Q: The target is a type II toxin-antitoxin system RelE/ParE family toxin from Citromicrobium.

Target sequence: MTDLVISEAARADLREIVDYIARDNPERAETFLDELLARITAVAEHPQAYPVRTDWPVPVRAAVHRRYLIVFREQEQRVEIARVLHSARDIPAILRDQ

Starting antibody Fv, each chain numbered sequentially: VH: EVQLVESGGGLVQPGGSLRLSCAASGFTFSNYYIHWVRQAPGKGLEWVGWILPGPGYTDYADSVKGRFTISADTSKNTAYLQMNSLRAEDTAVYYCARDGNYLDYWGQGTLVTVSS VL: DIQMTQSPSSLSASVGDRVTITCRASQDIGNELAWYQQKPGKAPKLLIYSASTLQSGVPSRFSGSGSGTDFTLTISSLQPEDFATYYCQQDFLATLTFGQGTKVEIK

Predicted structure:
């Protein structure tokens, strides 16, 4: 059994993404949030399918959904979603500042 | 009415450069990904790259990285494809398309011919 | 990158036939697949998104199914205006890829 935790930072990231889309497309914002949450659930079911990123400054894993990275770590029976970030951002810099 | 109109296609020599424009109207330009997709004569569709005009985020297919640059001018509702170091295999009709949820609106395309 | 393989490359069918086109992804993409129609000399047109959702204004004879790696576009009763090339496209990763296309010819 794997516990899933969405961190405060990741919840803030999700809200920012949804708010950005909803400015002009609230229906798409809702469906995209559903997609991200479904992807997060799928990640939690098979976290070992996503190798630890050795090219990043912290030992985290990532899954991609439609130009967004779901950044997470796996600890015995627990998956923590650390961030949800646009793939074009400077991910190493963002992760160093945490 | 959502519209996308490409322009700037033409004949160019190998090693040359060309800039395409994609003029958009009928939607909030800064909030939608704009994609460039090309189609060589008699061939299938090949994705070239996208831009999200608000923050200016971009990404590219491996076949064009380092040679092509996508940009946008939000005050003109226009995306651009700057093509440098052109090769014969870049000959294609170039489309721009809006990504509402997948590529829901496309322009008519503009032909780029790279020939010596 | 995710490779998208369509089958068949081309087919011939009569008006009224049921036509089936398949698309296979090189990895699990959930339902993040679209189908496009392109008529000669025209831009592509979105038919189906999220594997099975019909785009507004598209006739109900078009349908999509599948998830994971195997996807199907079906035309339940082929019409003369359905002569076209059909493409699948994944948008699961940060980059997009299209299948190679399936040309549907009317006998």
């Amino acid at each position: 059994m794997t516990d899933l935790v969405i961190s405060e930072a990741a919840r803030a990231d999700l809200r920012e993404i949804v708010d950005y889309i909803a400015r002009d497309n609230p229906e798409r914002a809702e469906t995209f949030l559903d997609e991200l949450l479904a992807r997060i659930t799928a990640v939690a079911e098979h976290p070992q399918a996503y190798p630890v990123r050795t090219d990043w400054p912290v030992p985290v894993r990532a899954a991609v959904h439609r130009r967004y990275l779901i950044v997470f770590r796996e600890q015995e029976q627990r998956v923590e979603i650390a961030r949800v970030l646009h793939s074009a951002r400077d991910i190493p810099a963002i992760l160093r500042d945490q | 009415e959502v519209q996308l109109v490409e322009s700037g296609g033409g004949l160019v020599q190998p090693g040359g450069s060309l800039r395409l424009s994609c003029a958009a109207s009928g939607f909030t330009f800064s909030n939608y990904y704009i994609h460039w997709v090309r189609q060589a004569p008699g061939k299938g569709l090949e994705w070239v790259g996208w831009i999200l005009p608000g923050p200016g985020y971009t990404d590219y297919a491996d076949s064009v990285k380092g040679r092509f640059t996508i940009s946008a001018d939000t005050s003109k509702n226009t995306a651009y494809l700057q093509m440098n170091s052109l090769r014969a295999e870049d000959t294609a009709v170039y489309y721009c398309a809006r990504d509402g949820n997948y590529l829901d609106y496309w322009g008519q395309g503009t032909l780029v011919t790279v020939s010596s | 990158d995710i490779q998208m393989t369509q089958s068949p490359s081309s087919l011939s069918a009569s008006v009224g036939d049921r036509v089936t086109i398949t698309c296979r992804a090189s990895q699990d993409i959930g339902n993040e697949l679209a189908w496009y129609q392109q008529k000669p000399g025209k831009a592509p047109k979105l038919l189906i998104y999220s594997a099975s959702t019909l785009q507004s204004g598209v006739p109900s004879r078009f349908s999509g199914s599948g998830s994971g790696t195997d996807f199907t576009l079906t035309i339940s009763s082929l019409q003369p205006e359905d002569f076209a090339t059909y493409y699948c496209q994944q948008d699961f990763l940060a980059t997009l890829t299209f299948g190679q296309g399936t040309k549907v010819e009317i006998k």

A: Every structure and every shift in binding described here is a computed prediction, with no measurement to confirm it.

Q: The first trial is heavy W50E. This CDR-H2 tryptophan rests against target R67 and H86. What happens?

A: By the model, the variant is far less likely to bind than the starting design, our initial reference. No reliable bound arrangement emerges. Glutamate could in principle pair with arginine, but charge apparently cannot replace the broad ring.

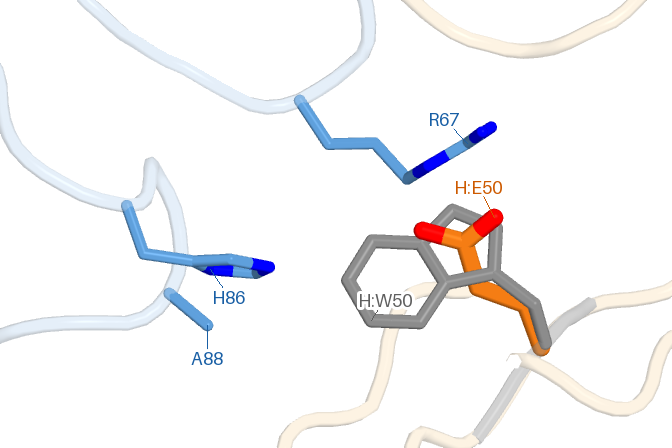
Heavy W50E overlaid on the reference pose, with the old side chain gray, the new one orange, and target R67, H86 and A88 blue. In every panel, a dashed line is a polar contact in that particular model; some don't hold up in repeat predictions, and the text doesn't count them.

Q: Light A94, in CDR-L3, also lies against target R67. What does light A94L do?

A: It makes predicted binding much less likely, and the antibody cannot be placed with confidence. Leucine may be too bulky for the space alanine occupies.

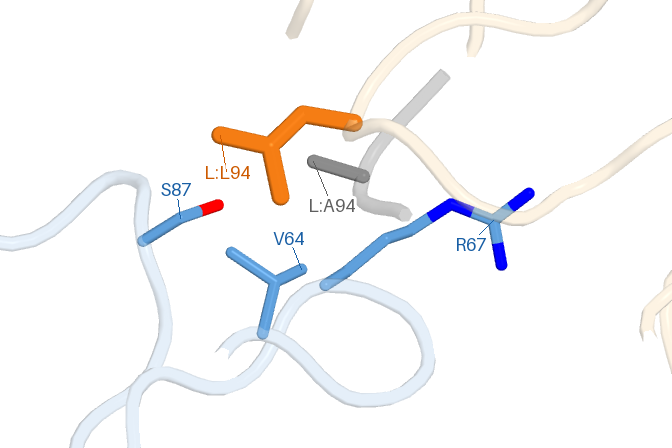
Light A94L with target V64, R67 and S87.

Q: Heavy Y102F removes a hydroxyl from the CDR-H3 ring that contacts target R66. How does it fare?

A: This design is more likely to bind, by the model, and becomes the reference. Phenylalanine keeps the R66 contact. Perhaps the hydroxyl costs something to bury without forming a useful bond.

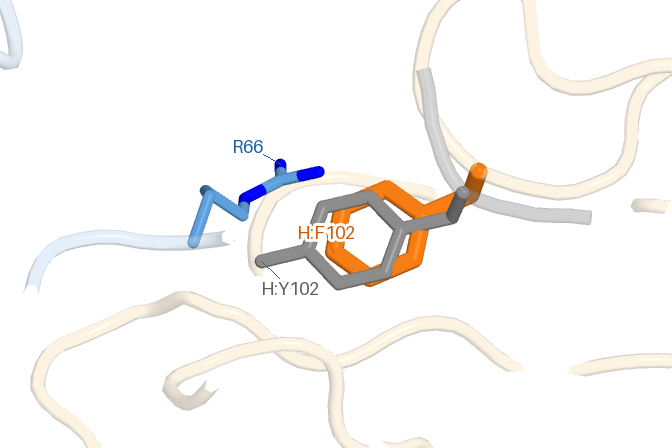
Heavy Y102F beside target R66.

Q: In CDR-H1, heavy N31 touches target D24 and hydrogen-bonds to it. What about heavy N31L?

A: The model finds binding more likely, so the edit joins heavy Y102F in the reference. Leucine settles against target Y20 and R23. Their ring and aliphatic stem probably offer enough nonpolar surface to outweigh the lost hydrogen bond.

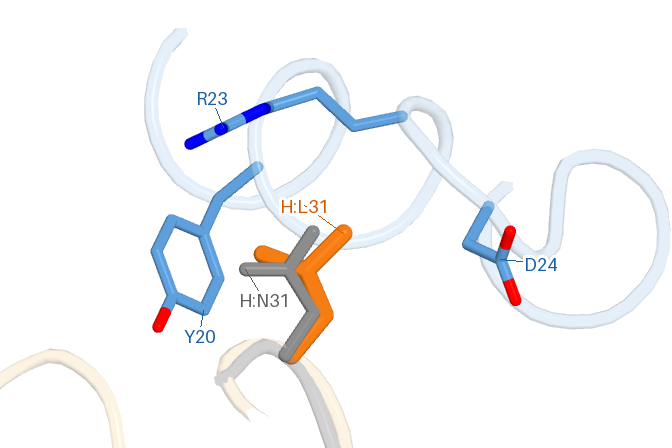
Heavy N31L with target Y20, R23 and D24.

Q: Heavy Y33, in the same loop, leans on target R67 and hydrogen-bonds to target H86. How does heavy Y33N compare?

A: It is far less likely to bind, according to the model, which finds no convincing pose. Asparagine can form hydrogen bonds but presumably lacks the reach and surface to serve both partners.

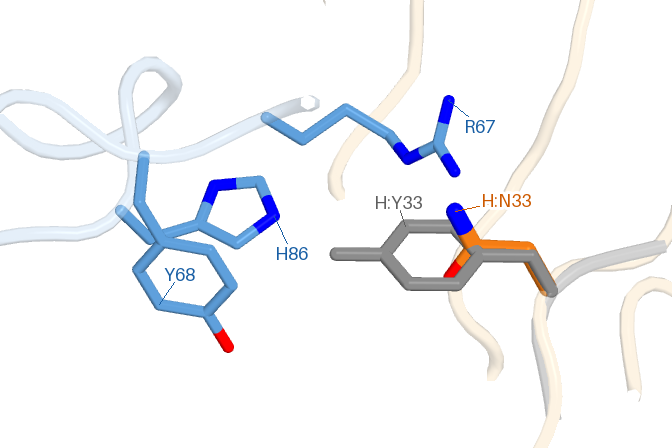
Heavy Y33N overlaid on the reference pose, near target R67, Y68 and H86.

Q: Heavy F102Y puts the hydroxyl back on the ring next to target R66, now with heavy L31 present. What follows?

A: Binding becomes much less likely in the model. Tyrosine still meets R66, and light A94 gains contact with target R67, but heavy Y32 loses its hydrogen bond to the target D24 backbone and its contact with target N25. The hydroxyl may shift how the loops sit.

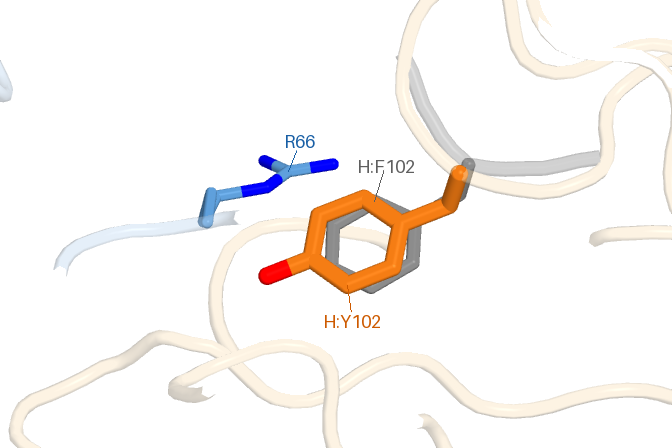
Heavy F102Y beside target R66.

Q: Heavy Y57, in CDR-H2, covers target H86, A88 and R89. What is the effect of heavy Y57M?

A: The model rates it far less likely to bind and yields no dependable complex. Flexible methionine seems a poor substitute for a flat ring across this patch.

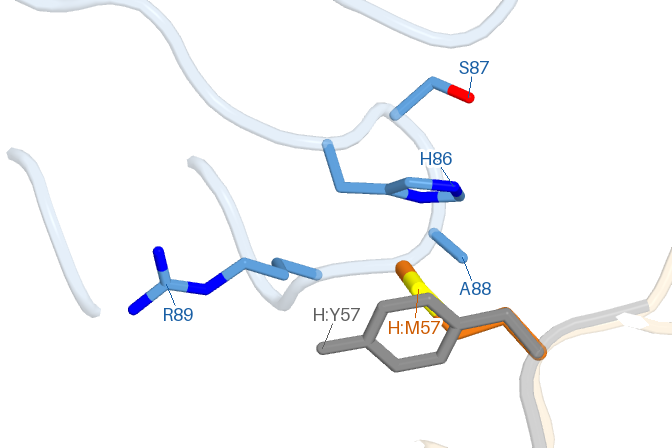
Heavy Y57M overlaid on the reference pose, with target H86, S87, A88 and R89.

Q: And heavy F102L, which swaps the ring against target R66 for a branched side chain?

A: That variant is much less likely to bind, by the model. Leucine only grazes R66. Heavy Y32 loses the same target D24 and N25 contacts, and heavy N101 stops resting on target R28, although heavy Y33 gains packing with target H86 and light E32 a salt bridge to target R39. Heavy 102 appears to need a ring as well as hydrophobicity.

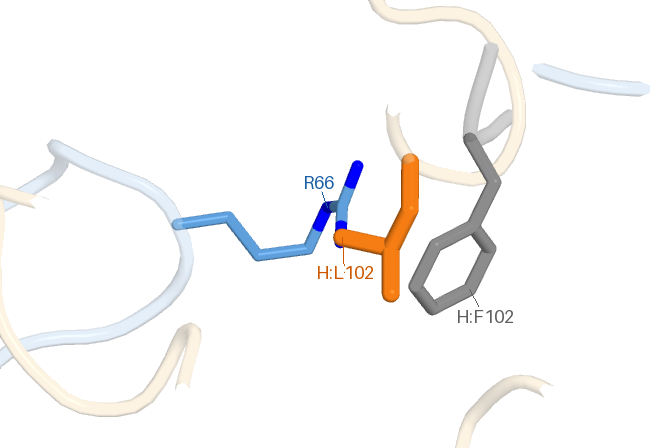
Heavy F102L beside target R66.

Q: Heavy Y33Q puts a longer amide where tyrosine meets target R67 and H86. What is predicted?

A: By the model, it is far less likely to bind, again without a trustworthy pose. Since neither amide substitutes, the aromatic ring probably matters.

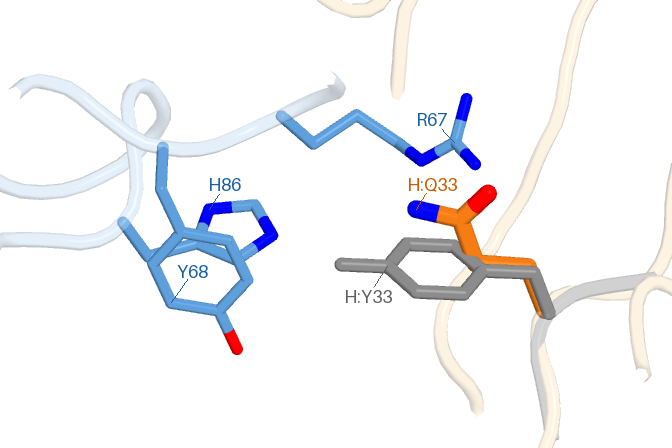
Heavy Y33Q overlaid on the reference pose, near target R67, Y68 and H86.

Q: Light T95, in CDR-L3, has no consistent contact with the target. What does light T95K change?

A: The modelled likelihood of binding drops sharply, and the placement becomes uncertain. No lost contact explains this. Lysine might disturb the loop or be repelled by the arginine-rich site.

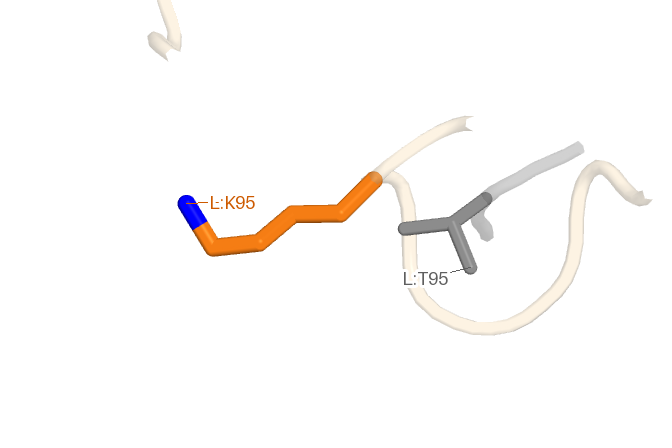
Light T95K, with no target residue close enough to draw.

Q: Consider heavy T28R/W50Q/N101W. T28 touches and hydrogen-bonds to target D24, W50 contacts target R67 and H86, and N101 hydrogen-bonds to target R28 and R66 while lying against R28. How does the combination do?

A: By the model, it is far less likely to bind, with no well-defined complex. Losing the heavy W50 ring is a plausible cause, as is crowding at heavy 101, but the trial cannot separate the edits.

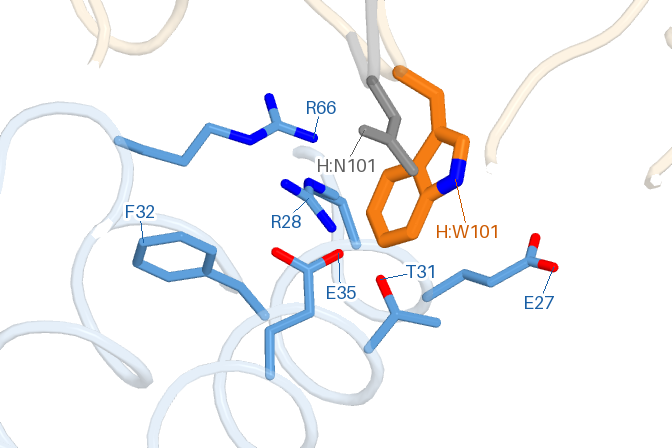
Heavy N101W overlaid on the reference pose, among target E27, R28, T31, F32, E35 and R66.

Q: Heavy S30, in CDR-H1, hydrogen-bonds through its backbone to target Y20. What about heavy S30F?

A: Binding is predicted to be much less likely, and no clear pose results. A backbone bond does not require serine, so the ring may instead crowd or reshape the loop.

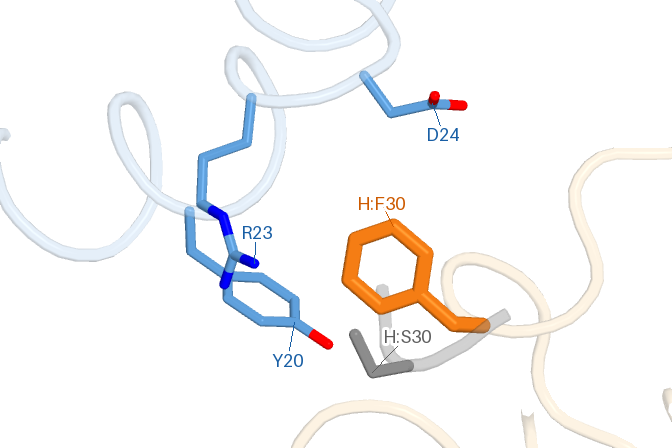
Heavy S30F with target Y20, R23 and D24.

Q: Light L93I moves a branch in the CDR-L3 side chain touching target V64. Does that register?

A: The variant is less likely to bind, by the model. Isoleucine still touches V64, while heavy Y32 loses its bond to the target D24 backbone. Branching nearer the main chain may alter the fit, though the contacts give no clear explanation.

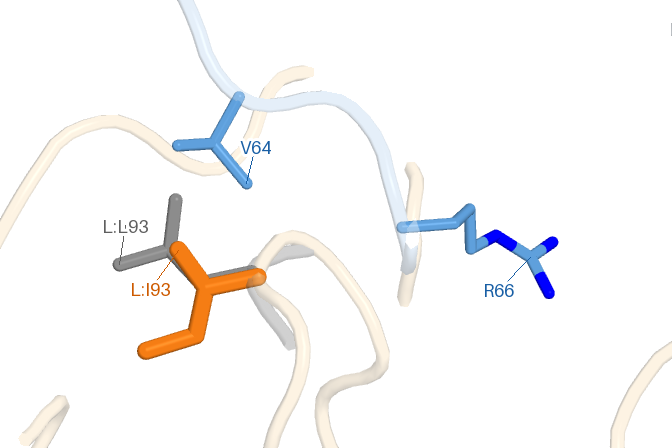
Light L93I with target V64 and R66.

Q: Heavy N101D adds a negative charge where CDR-H3 hydrogen-bonds to target R28 and R66. What comes of it?

A: The model judges it less likely to bind. Aspartate forms salt bridges with both arginines but also sits near target E35, and heavy Y32 loses its target D24 backbone bond and N25 contact. Repulsion and the cost of burying a charge may outweigh the new bridges.

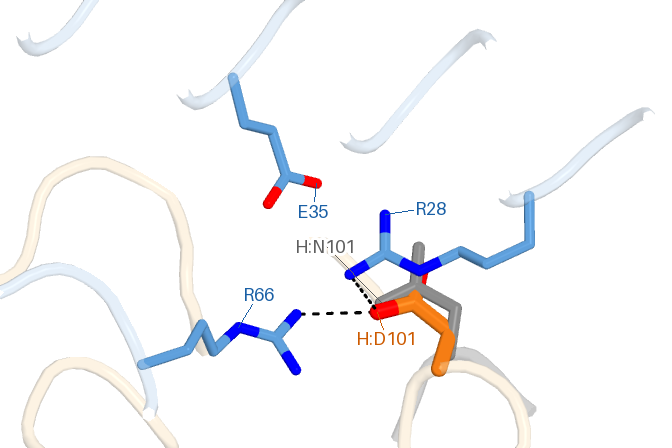
Heavy N101D with target R28, E35 and R66.

Q: Heavy W50L puts leucine in place of the tryptophan against target R67 and H86. How does it compare?

A: By the model, it is far less likely to bind and has no reliable pose. With glutamate also unfavorable, the large aromatic face seems to be what counts.

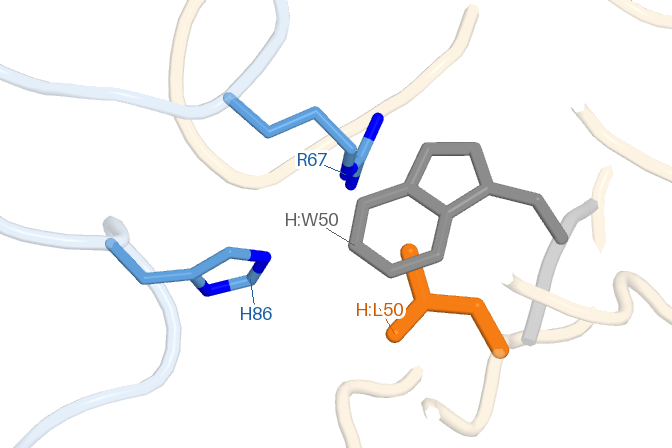
Heavy W50L with target R67 and H86.

Q: Take heavy F102Y with light E32D/L96A. Heavy F102 contacts target R66, and light L96 brushes target R67. Light E32, in CDR-L1, touches target H65 and forms a salt bridge with R66, close to target E35. What is the result?

A: This combination is less likely to bind in the model. Heavy Y102 and light D32 both contact R66, but the salt bridge is gone and the charge near E35 remains. Light A96 has no stable contact, while light A94 gains one with R67. The tyrosine is unfavorable alone, so the light edits cannot be assumed harmful.

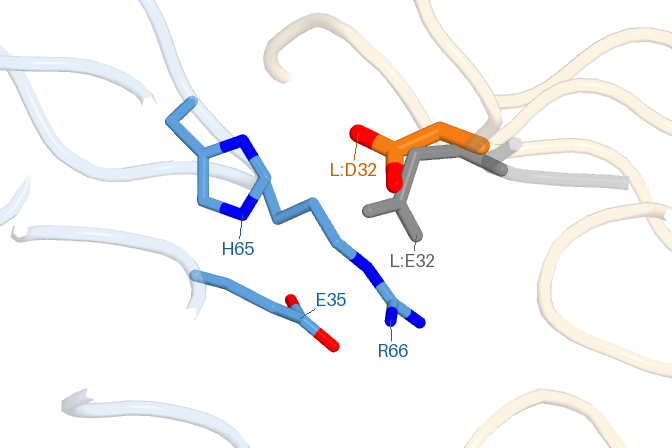
Light E32D with target E35, H65 and R66.

Q: What about light G30D/E32L/A94S? G30 has no stable contact, E32 touches target H65 and pairs with target R66 near E35, and A94 now only brushes target V64 and R67.

A: The design is more likely to bind, by the model, and becomes the reference. Light L32 lies against R66, D30 makes no lasting contact, and S94 skims target V64, R67 and S87. Removing the charge near E35 may help, but no edit is isolated. Light D91 loses its packing with R66, and heavy Y32 loses its target D24 backbone bond and N25 contact, so the Y32 losses alone probably do not explain the earlier setbacks.

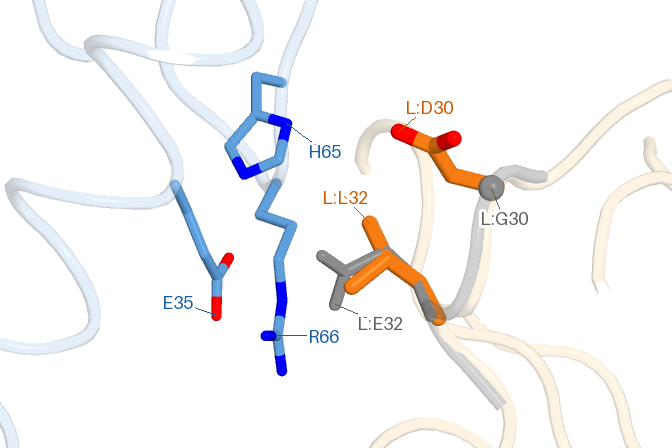
Light G30D/E32L with target E35, H65 and R66.

Q: Which design is best overall?

A: The one carrying heavy N31L/Y102F and light G30D/E32L/A94S. By the model, it is far more likely to bind than the start, and its interface is confidently predicted.

Final sequence: VH: EVQLVESGGGLVQPGGSLRLSCAASGFTFSLYYIHWVRQAPGKGLEWVGWILPGPGYTDYADSVKGRFTISADTSKNTAYLQMNSLRAEDTAVYYCARDGNFLDYWGQGTLVTVSS VL: DIQMTQSPSSLSASVGDRVTITCRASQDIDNLLAWYQQKPGKAPKLLIYSASTLQSGVPSRFSGSGSGTDFTLTISSLQPEDFATYYCQQDFLSTLTFGQGTKVEIK

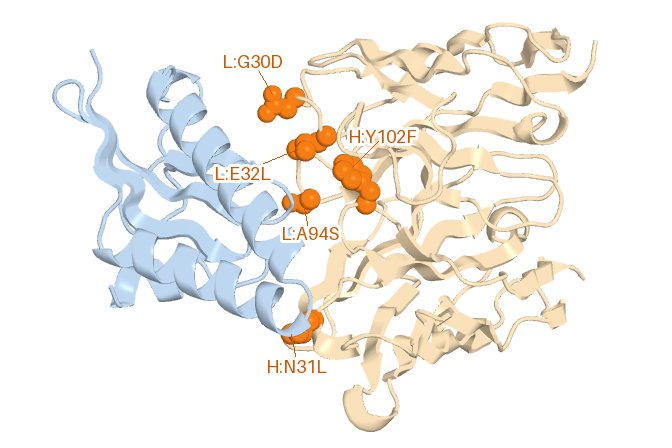
The final complex, with the target pale blue, the binder pale orange, and side chains that differ from the start as orange spheres.

Q: What does this target want from a binder?

A: The predictions favor surrounding target R66 and R67 with rings and well-placed acids. Heavy W50 and Y33 meet target R67 and H86, heavy Y57 covers the neighboring loop, and phenylalanine suits heavy 102 better than tyrosine or leucine. Heavy D99 and light D91, both unedited, supply salt bridges, while light F92 and L93 bond to the target backbone.

They also favor leucine at heavy 31 against target Y20 and R23, leucine at light 93 against target V64, and neutral asparagine at heavy 101. Leucine at light 32 is supported only as part of a combination. They disfavor giving up the aromatic rings, adding bulk at heavy 30 or a leucine at light 94, placing lysine at light 95 and, more tentatively, putting negative charge close to target E35.